The target was a VOC domain-containing protein.

Target sequence: MIKGFGGIFWRTRNLEAIKKWYSDVLQVEIEDWNGTVIKPQAGNETIFSFFSENDSYFPTEQQVMLNFQVYNLDETIKHLEQIGVPLAKKKESSEFGQFIWIEDPEGRLIELWEK

Starting nanobody binder, numbered sequentially along the chain: QVQLVESGGGLVQAGGSLRLSCAASGRTISDYTMGWFRQAPGKEREIVGAIIWSIGLTYYADSVRGRVTISRDYAQNTVYLQMNSLKPEDTAVYYCAAFEGTGPTKSLGPEEFDYWGQGTQVTVSS

Predicted complex (target, then binder):
């Protein structure tokens, strides 16, 4: 029935600012239609799951947290420093990989993950 | 409190397969990270694999990668360990363990797991 994810669509209070921020952070061009196509790469799987409403893994007032899988988290951290995007919390590591978090201009917590 | 009960152990020939079960009672395990550990005679307890129940993310130790799969049964509150291509060195007591947590950032050392089953013996004959 389902072939896979077809898209994620979000509302924003400032379209110009959010496009630039995500373009700089993800190192992709956000096109004139206000989006980009992210093609899955080898070794990338998308998790679709649910957290209980009181689970505190990410802010309880936030309905969705995007997780972007990255090739090299240390290089990603250097890039974020160069463009002035601070980490929202310290880098964490486990057998599941390495993780950092950043906050977009509208307060969304975003997770970056090297598996 | 969560109580964990393993089952499905036994004697199997090398190259064979076995499925272990870990049934949880007392609480629904949806807020838990579940682990499978094993301990061979004279050796330390080692992780085999783990699953974060809510998000389905799995980890497998290098010694078993490609030969085991962890799965869930929501209705029965049960975690399974499917083991294939079994070798004599897989002979051990296998333990199910759990800790409360849904995020993937906590270490999977045995000291991090709060709840443990009694263990089930798996013996792989040559």

Every structure and every effect of a sequence change described here was predicted by computer rather than measured.

## Variant 1

The binder received Asp31 to Glu in CDR1, plus Ser54 to Asn and Ile55 to Ser in CDR2. Asp31 had sat near the target's like-charged Asp55, Ser54 had grazed target Ser49 and Phe50, and Ile55 had rested against target Ser49 and Phe51. These substitutions were predicted to weaken binding, so the starting design remained the parent sequence. The variant could not be placed reliably. Losing the hydrophobic side chain at binder position 55 may have mattered, but no substitution was tested alone.

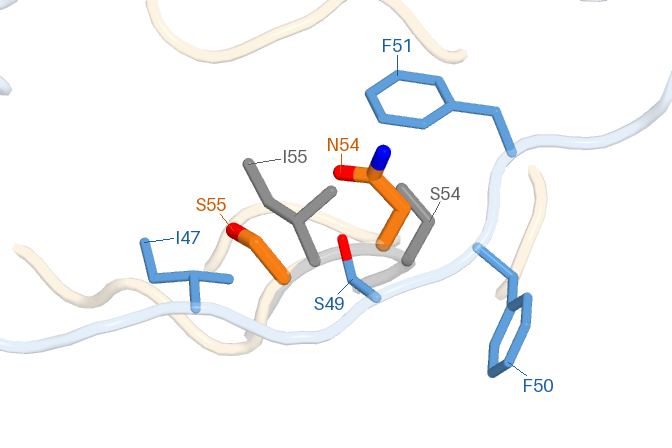
Binder Ile55 to Ser and Ser54 to Asn near target Ile47, Ser49, Phe50 and Phe51, with old side chains gray, new ones orange and target residues blue. Throughout, dashed lines are the polar contacts of just the one model drawn; some don't hold up in repeat predictions, and the text doesn't count them.

## Variant 2

Binder Pro104 to Val replaced a CDR3 residue that lay among the target's Tyr57, Phe96 and Phe99 and made a backbone hydrogen bond to its Ser94. Of the two sequences, the parent was by far the better predicted binder. The variant's position was uncertain. Proline's compact ring probably suited these aromatic neighbours while restraining the loop.

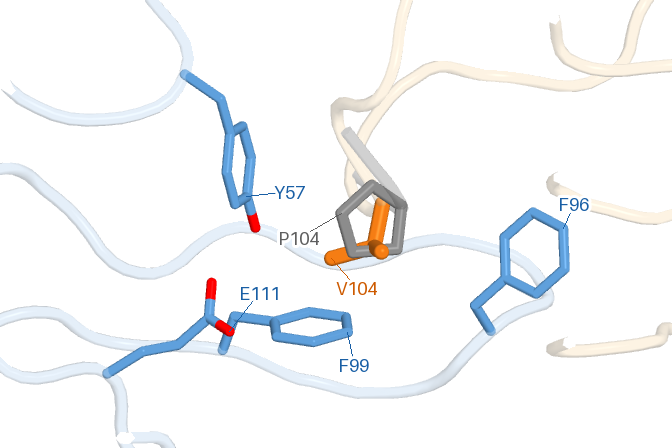
Binder Pro104 to Val with target Tyr57, Phe96 and Phe99.

## Variant 3

The binder substitutions were Ile52 to Val, Thr102 to His and Leu108 to Arg. Ile52 had touched target Phe96, Thr102 had met target Phe51 and hydrogen-bonded to Asp55, and Leu108 had covered target Glu95 and Phe96. With these applied, predicted binding was greatly reduced, and no dependable pose emerged. Thinner hydrophobic cover for Phe96 was a plausible cause, though the effects could not be separated.

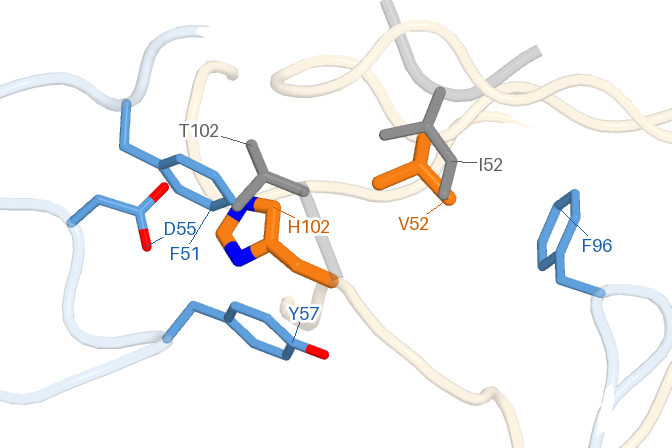
Binder Thr102 to His and Ile52 to Val with target Phe51, Asp55 and Phe96.

## Variant 4

Binder Leu108 to Gly removed the side chain lying against target Glu95 and Phe96, at a residue whose backbone also hydrogen-bonded to Glu95. Against the parent sequence, the variant ranked far lower for predicted binding and had no settled position. Glycine could still offer the backbone bond, so lost packing or a looser loop was the likelier explanation.

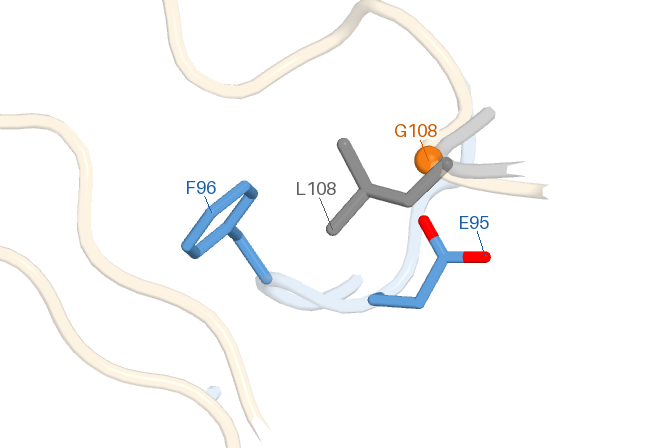
Binder Leu108 to Gly beside target Glu95 and Phe96.

## Variant 5

Binder Ile52 to Arg changed a CDR2 residue that leaned on target Phe96. The substitution was predicted to weaken binding sharply, and the model could not place the variant with confidence. A long, charged side chain presumably fitted poorly where isoleucine had met the nonpolar ring.

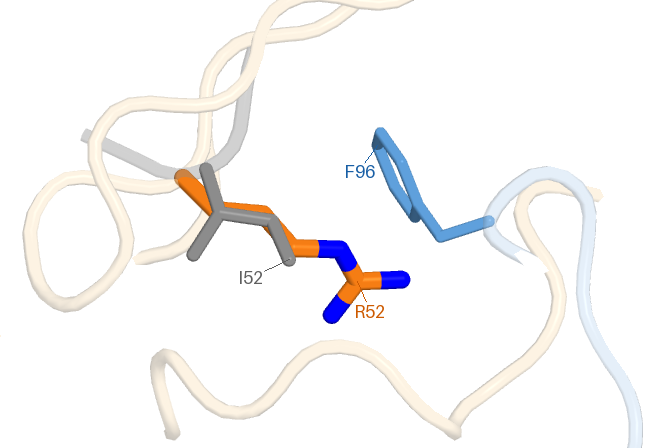
Binder Ile52 to Arg beside target Phe96.

## Variant 6

Binder Tyr59 to Ile replaced a CDR2 ring lying against target Glu95 and Phe96. Between parent and variant, the better predicted binder was the parent. The new contacts were uncertain, but isoleucine, although hydrophobic, probably lacked the reach and flat face of tyrosine.

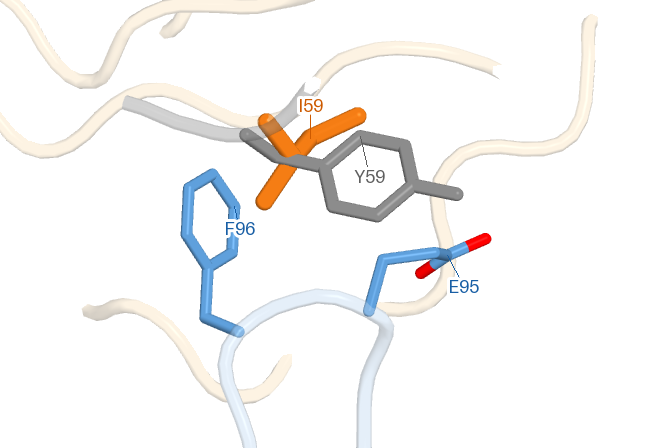
Binder Tyr59 to Ile beside target Glu95 and Phe96.

## Variant 7

Binder Leu57 to Ile moved the branch point of a side chain that touched target Phe96 and Trp113. With this applied, predicted binding was reduced, and the pose was unreliable. Since the two residues are isomers, the loss suggested that shape mattered here as well as hydrophobicity.

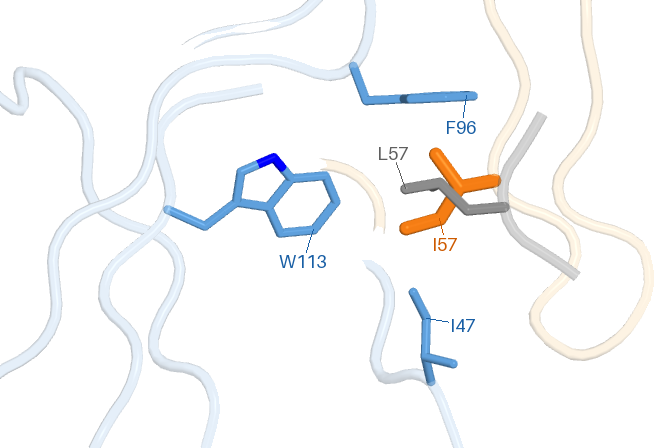
Binder Leu57 to Ile with target Ile47, Phe96 and Trp113.

## Variant 8

Binder Tyr59 to Arg put a positive charge in place of the ring that contacted target Glu95 and Phe96. The variant ranked far below the parent sequence for predicted binding and found no convincing pose. Any attraction to Glu95 apparently failed to compensate. Together with the isoleucine result, this pointed to a preference for tyrosine's aromatic ring.

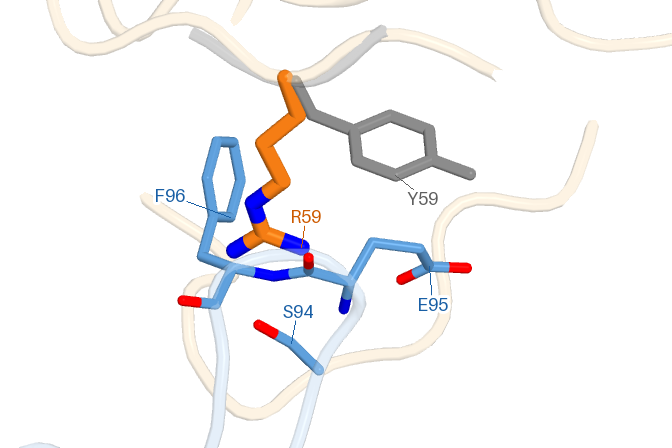
Binder Tyr59 to Arg, laid onto the parent's pose, near target Ser94, Glu95 and Phe96.

## Variant 9

Binder Gly103 to Trp added a large side chain at a CDR3 position that had only brushed target Tyr57. This was predicted to strengthen binding, and the variant became the parent sequence.

Trp103 lay against the target's Ile47, Tyr57, Phe99 and Trp113 and hydrogen-bonded to its Tyr57 and Glu111. The indole probably filled a largely aromatic space that glycine had left empty. Nearby contacts shifted too: binder Thr105 gained a backbone hydrogen bond with target Ser93, while binder Thr102 lost its hold on target Phe51 and Asp55.

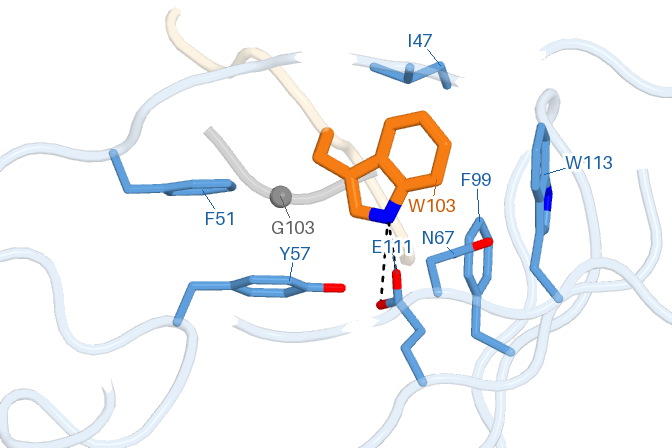
Binder Gly103 to Trp among target Ile47, Tyr57, Phe99, Glu111 and Trp113.

## Variant 10

The binder received Trp103 to Lys, Pro104 to Leu and Thr105 to Tyr. Trp103 had occupied the aromatic site just described, and Pro104 had touched target Phe96 and bonded to Ser94. Thr105 had met target Tyr57, Phe99 and Trp101 and hydrogen-bonded to Glu92 and Ser93. Of the two sequences, the parent was the better predicted binder.

Lys103 hardly reached target Tyr57. Leu104 and Tyr105 still contacted the target's aromatic residues, but position 105 lost its hydrogen bonds. Those losses and the missing indole could each have contributed.

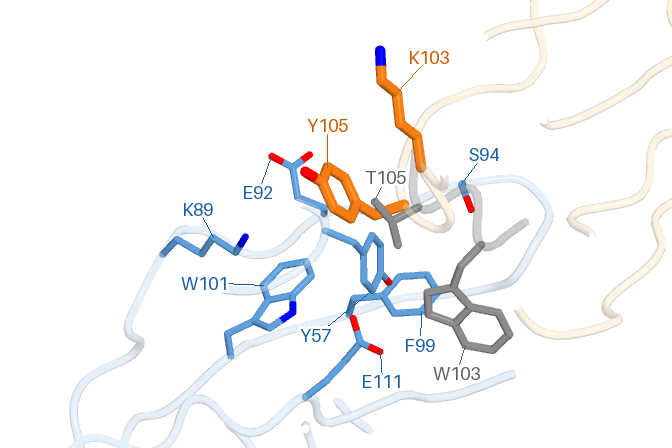
Binder Thr105 to Tyr and Trp103 to Lys with target Tyr57, Glu92, Phe99 and Trp101.

## Variant 11

The binder substitutions were Ile29 to Leu, Ser54 to Asn and Ile55 to Leu. Neither Ile29 nor Ser54 had a consistent target contact in the parent, while Ile55 touched target Ile47. With these applied, predicted binding was enhanced, and all were carried into the new parent sequence.

Asn54 hydrogen-bonded to target Ser49 and the backbone of Phe50, Leu55 reached target Phe51 as well as Ile47, and Leu29 still had no steady contact. Binder Trp103 left target Ile47 and Phe99 and engaged Asp55 and Ser56. The added CDR2 contacts may explain the gain, but no single substitution could be credited. Asn54 had also appeared in the weaker-predicted variant 1, so its setting probably mattered.

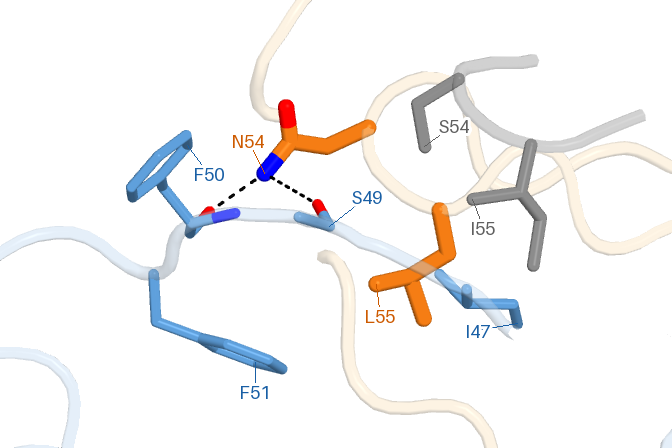
Binder Ile55 to Leu and Ser54 to Asn with target Ile47, Ser49, Phe50 and Phe51.

## Variant 12

Binder Ile52 to Leu reshaped a side chain resting on target Phe96. The variant ranked about equally with the parent sequence for predicted binding and was not carried forward. Leu52 kept the contact, suggesting that either aliphatic residue of this size would serve.

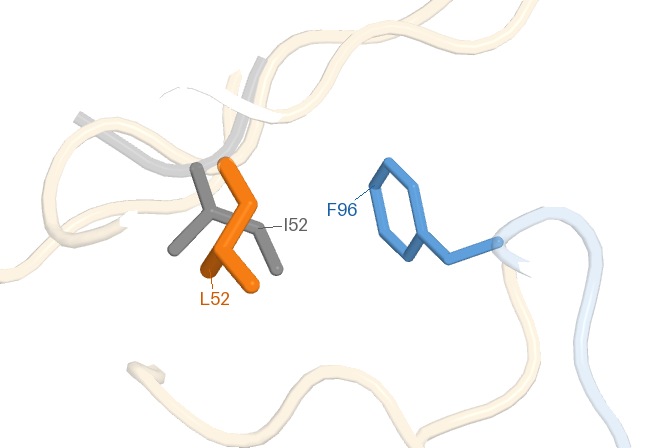
Binder Ile52 to Leu beside target Phe96.

## Variant 13

The binder received Ile52 to Tyr, Thr102 to Ile and Lys106 to His. Ile52 had contacted target Phe96, Thr102 had skimmed target Phe51 and Asp55, and Lys106 had lightly touched target Ser94 and Glu95. The combination was predicted to weaken binding greatly and gave no trustworthy pose. Tyrosine may have been too bulky at binder position 52, though the other substitutions could also have been responsible.

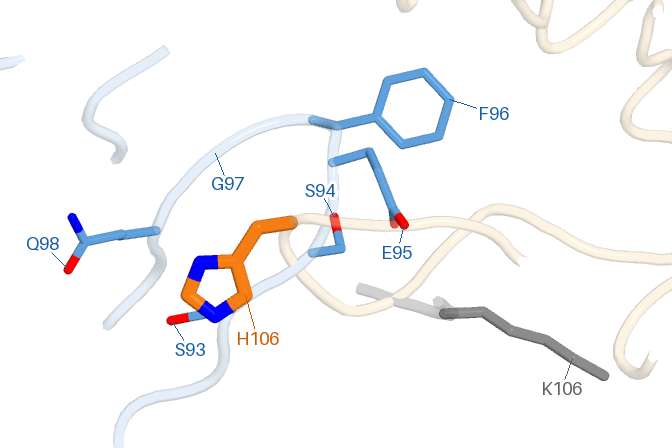
Binder Lys106 to His, laid onto the parent's pose, near target Ser93, Ser94, Glu95 and Phe96.

## Variant 14

Binder Ser107 to Asn enlarged a CDR3 residue in marginal contact with target Ser94 and Glu95. Of the pair, the parent sequence was much the better predicted binder. Asn107 grazed the same residues and also target Ser93, so the contacts did not explain the drop.

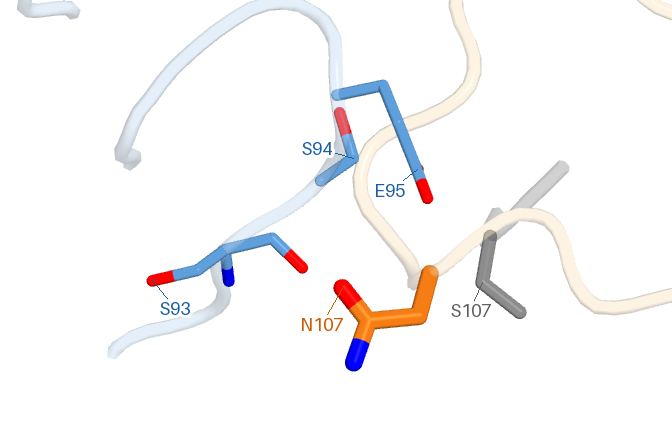
Binder Ser107 to Asn near target Ser93, Ser94 and Glu95.

## Variant 15

The binder substitutions were Thr58 to Arg, Tyr59 to Phe and Leu108 to Lys. Thr58 had brushed target Phe96, while Tyr59 and Leu108 had both pressed against target Glu95 and Phe96. With these applied, predicted binding fell steeply and the pose became uncertain. Losing Leu108 was a plausible contributor, as with glycine and arginine there, but its effect was not isolated.

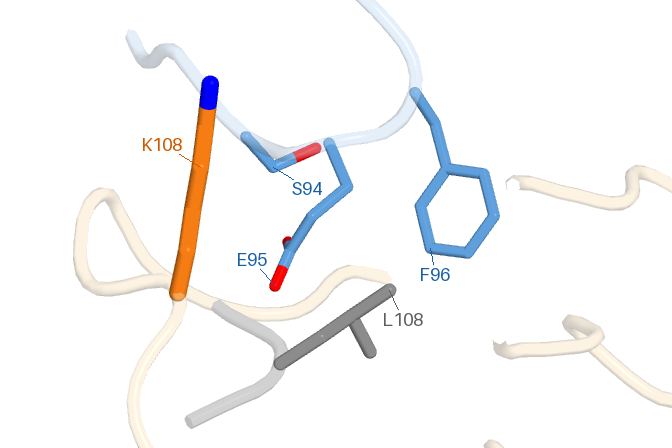
Binder Leu108 to Lys near target Ser94, Glu95 and Phe96.

## Variant 16

The binder's CDR2 received Leu55 to Phe, Leu57 to Ile and Tyr59 to Phe. Leu55 had touched target Ile47 and Phe51, Leu57 target Phe96 and Trp113, and Tyr59 target Glu95 and Phe96. The variant ranked far below the parent sequence for predicted binding and could not be positioned reliably. Ile57 had been unfavorable alone in an earlier background and probably contributed, while the effect of either phenylalanine remained unknown.

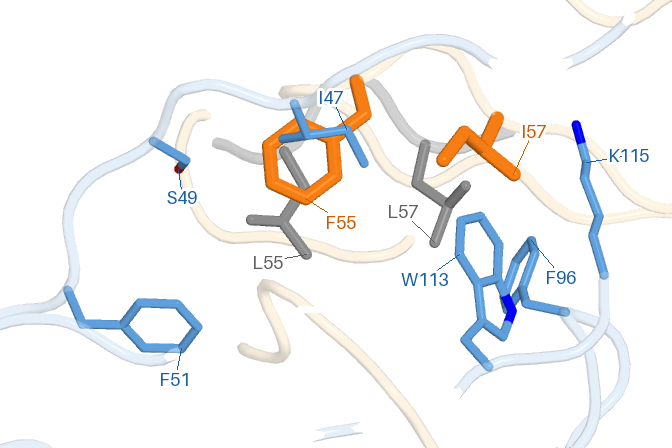
Binder Leu57 to Ile and Leu55 to Phe with target Ile47, Phe51, Phe96 and Trp113.

## Variant 17

Binder Thr102 to Tyr lengthened a CDR3 residue that only just reached target Phe51 and Asp55. The substitution was predicted to strengthen binding and was kept. Tyr102 lay against both residues and hydrogen-bonded to the backbone of target Ser52. Tyrosine probably suited this mixed surface by combining a ring for packing with a far-reaching hydroxyl.

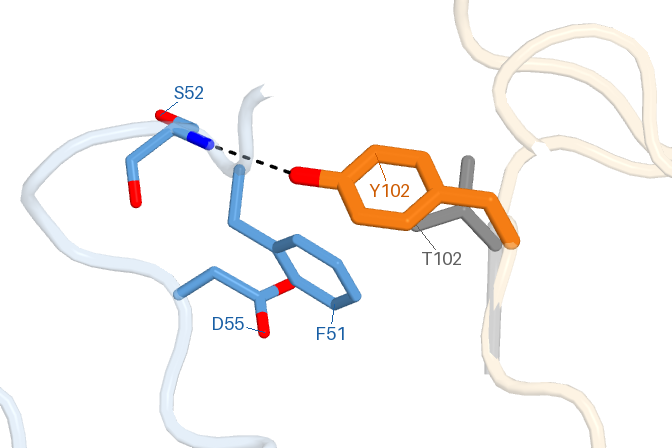
Binder Thr102 to Tyr with target Phe51, Ser52 and Asp55.

## What the predictions favored

Variant 17 was the best design overall, carrying Ile29 to Leu, Ser54 to Asn, Ile55 to Leu, Thr102 to Tyr and Gly103 to Trp. Its predicted binding was far better than the starting design's, although the modelled interface was only moderately confident.

Final binder sequence: QVQLVESGGGLVQAGGSLRLSCAASGRTLSDYTMGWFRQAPGKEREIVGAIIWNLGLTYYADSVRGRVTISRDYAQNTVYLQMNSLKPEDTAVYYCAAFEGYWPTKSLGPEEFDYWGQGTQVTVSS

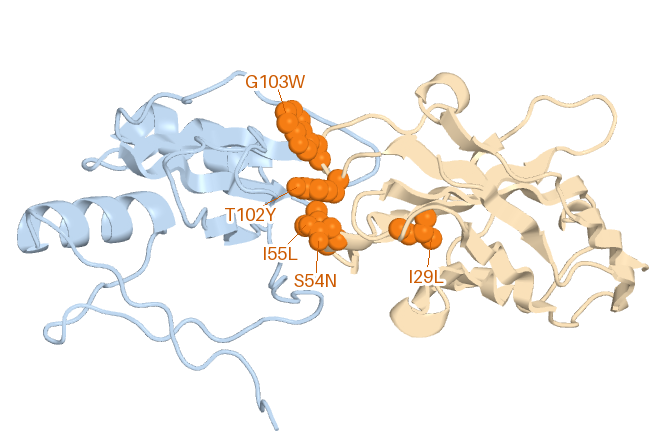
The final complex, with the target pale blue, the binder pale orange and side chains that differ from the start as orange spheres.

The predictions favored hydrophobic cover around target Phe96: isoleucine or leucine at binder position 52, leucine at 57 and 108, and tyrosine at 59. In CDR3, they favored keeping Pro104 against target Tyr57 and Phe99. The final design also retained Thr105, which met target Trp101 and hydrogen-bonded to Glu92.

Gains came where lightly engaged binder positions took on aromatic side chains that could also hydrogen-bond, with Tyr102 by target Phe51 and Ser52, and Trp103 by target Asp55 and Tyr57. Polar Asn54 and aliphatic Leu55 appeared to suit the target's stretch from Ile47 to Phe51, though they were supported only as part of a group.

The predictions argued against positive charges in the binder positions around target Phe96, despite the neighbouring Glu95. They also disfavored removing the side chain of binder Leu108, enlarging Ser107 to asparagine, and placing beta-branched residues at binder positions 57, 59 or 104.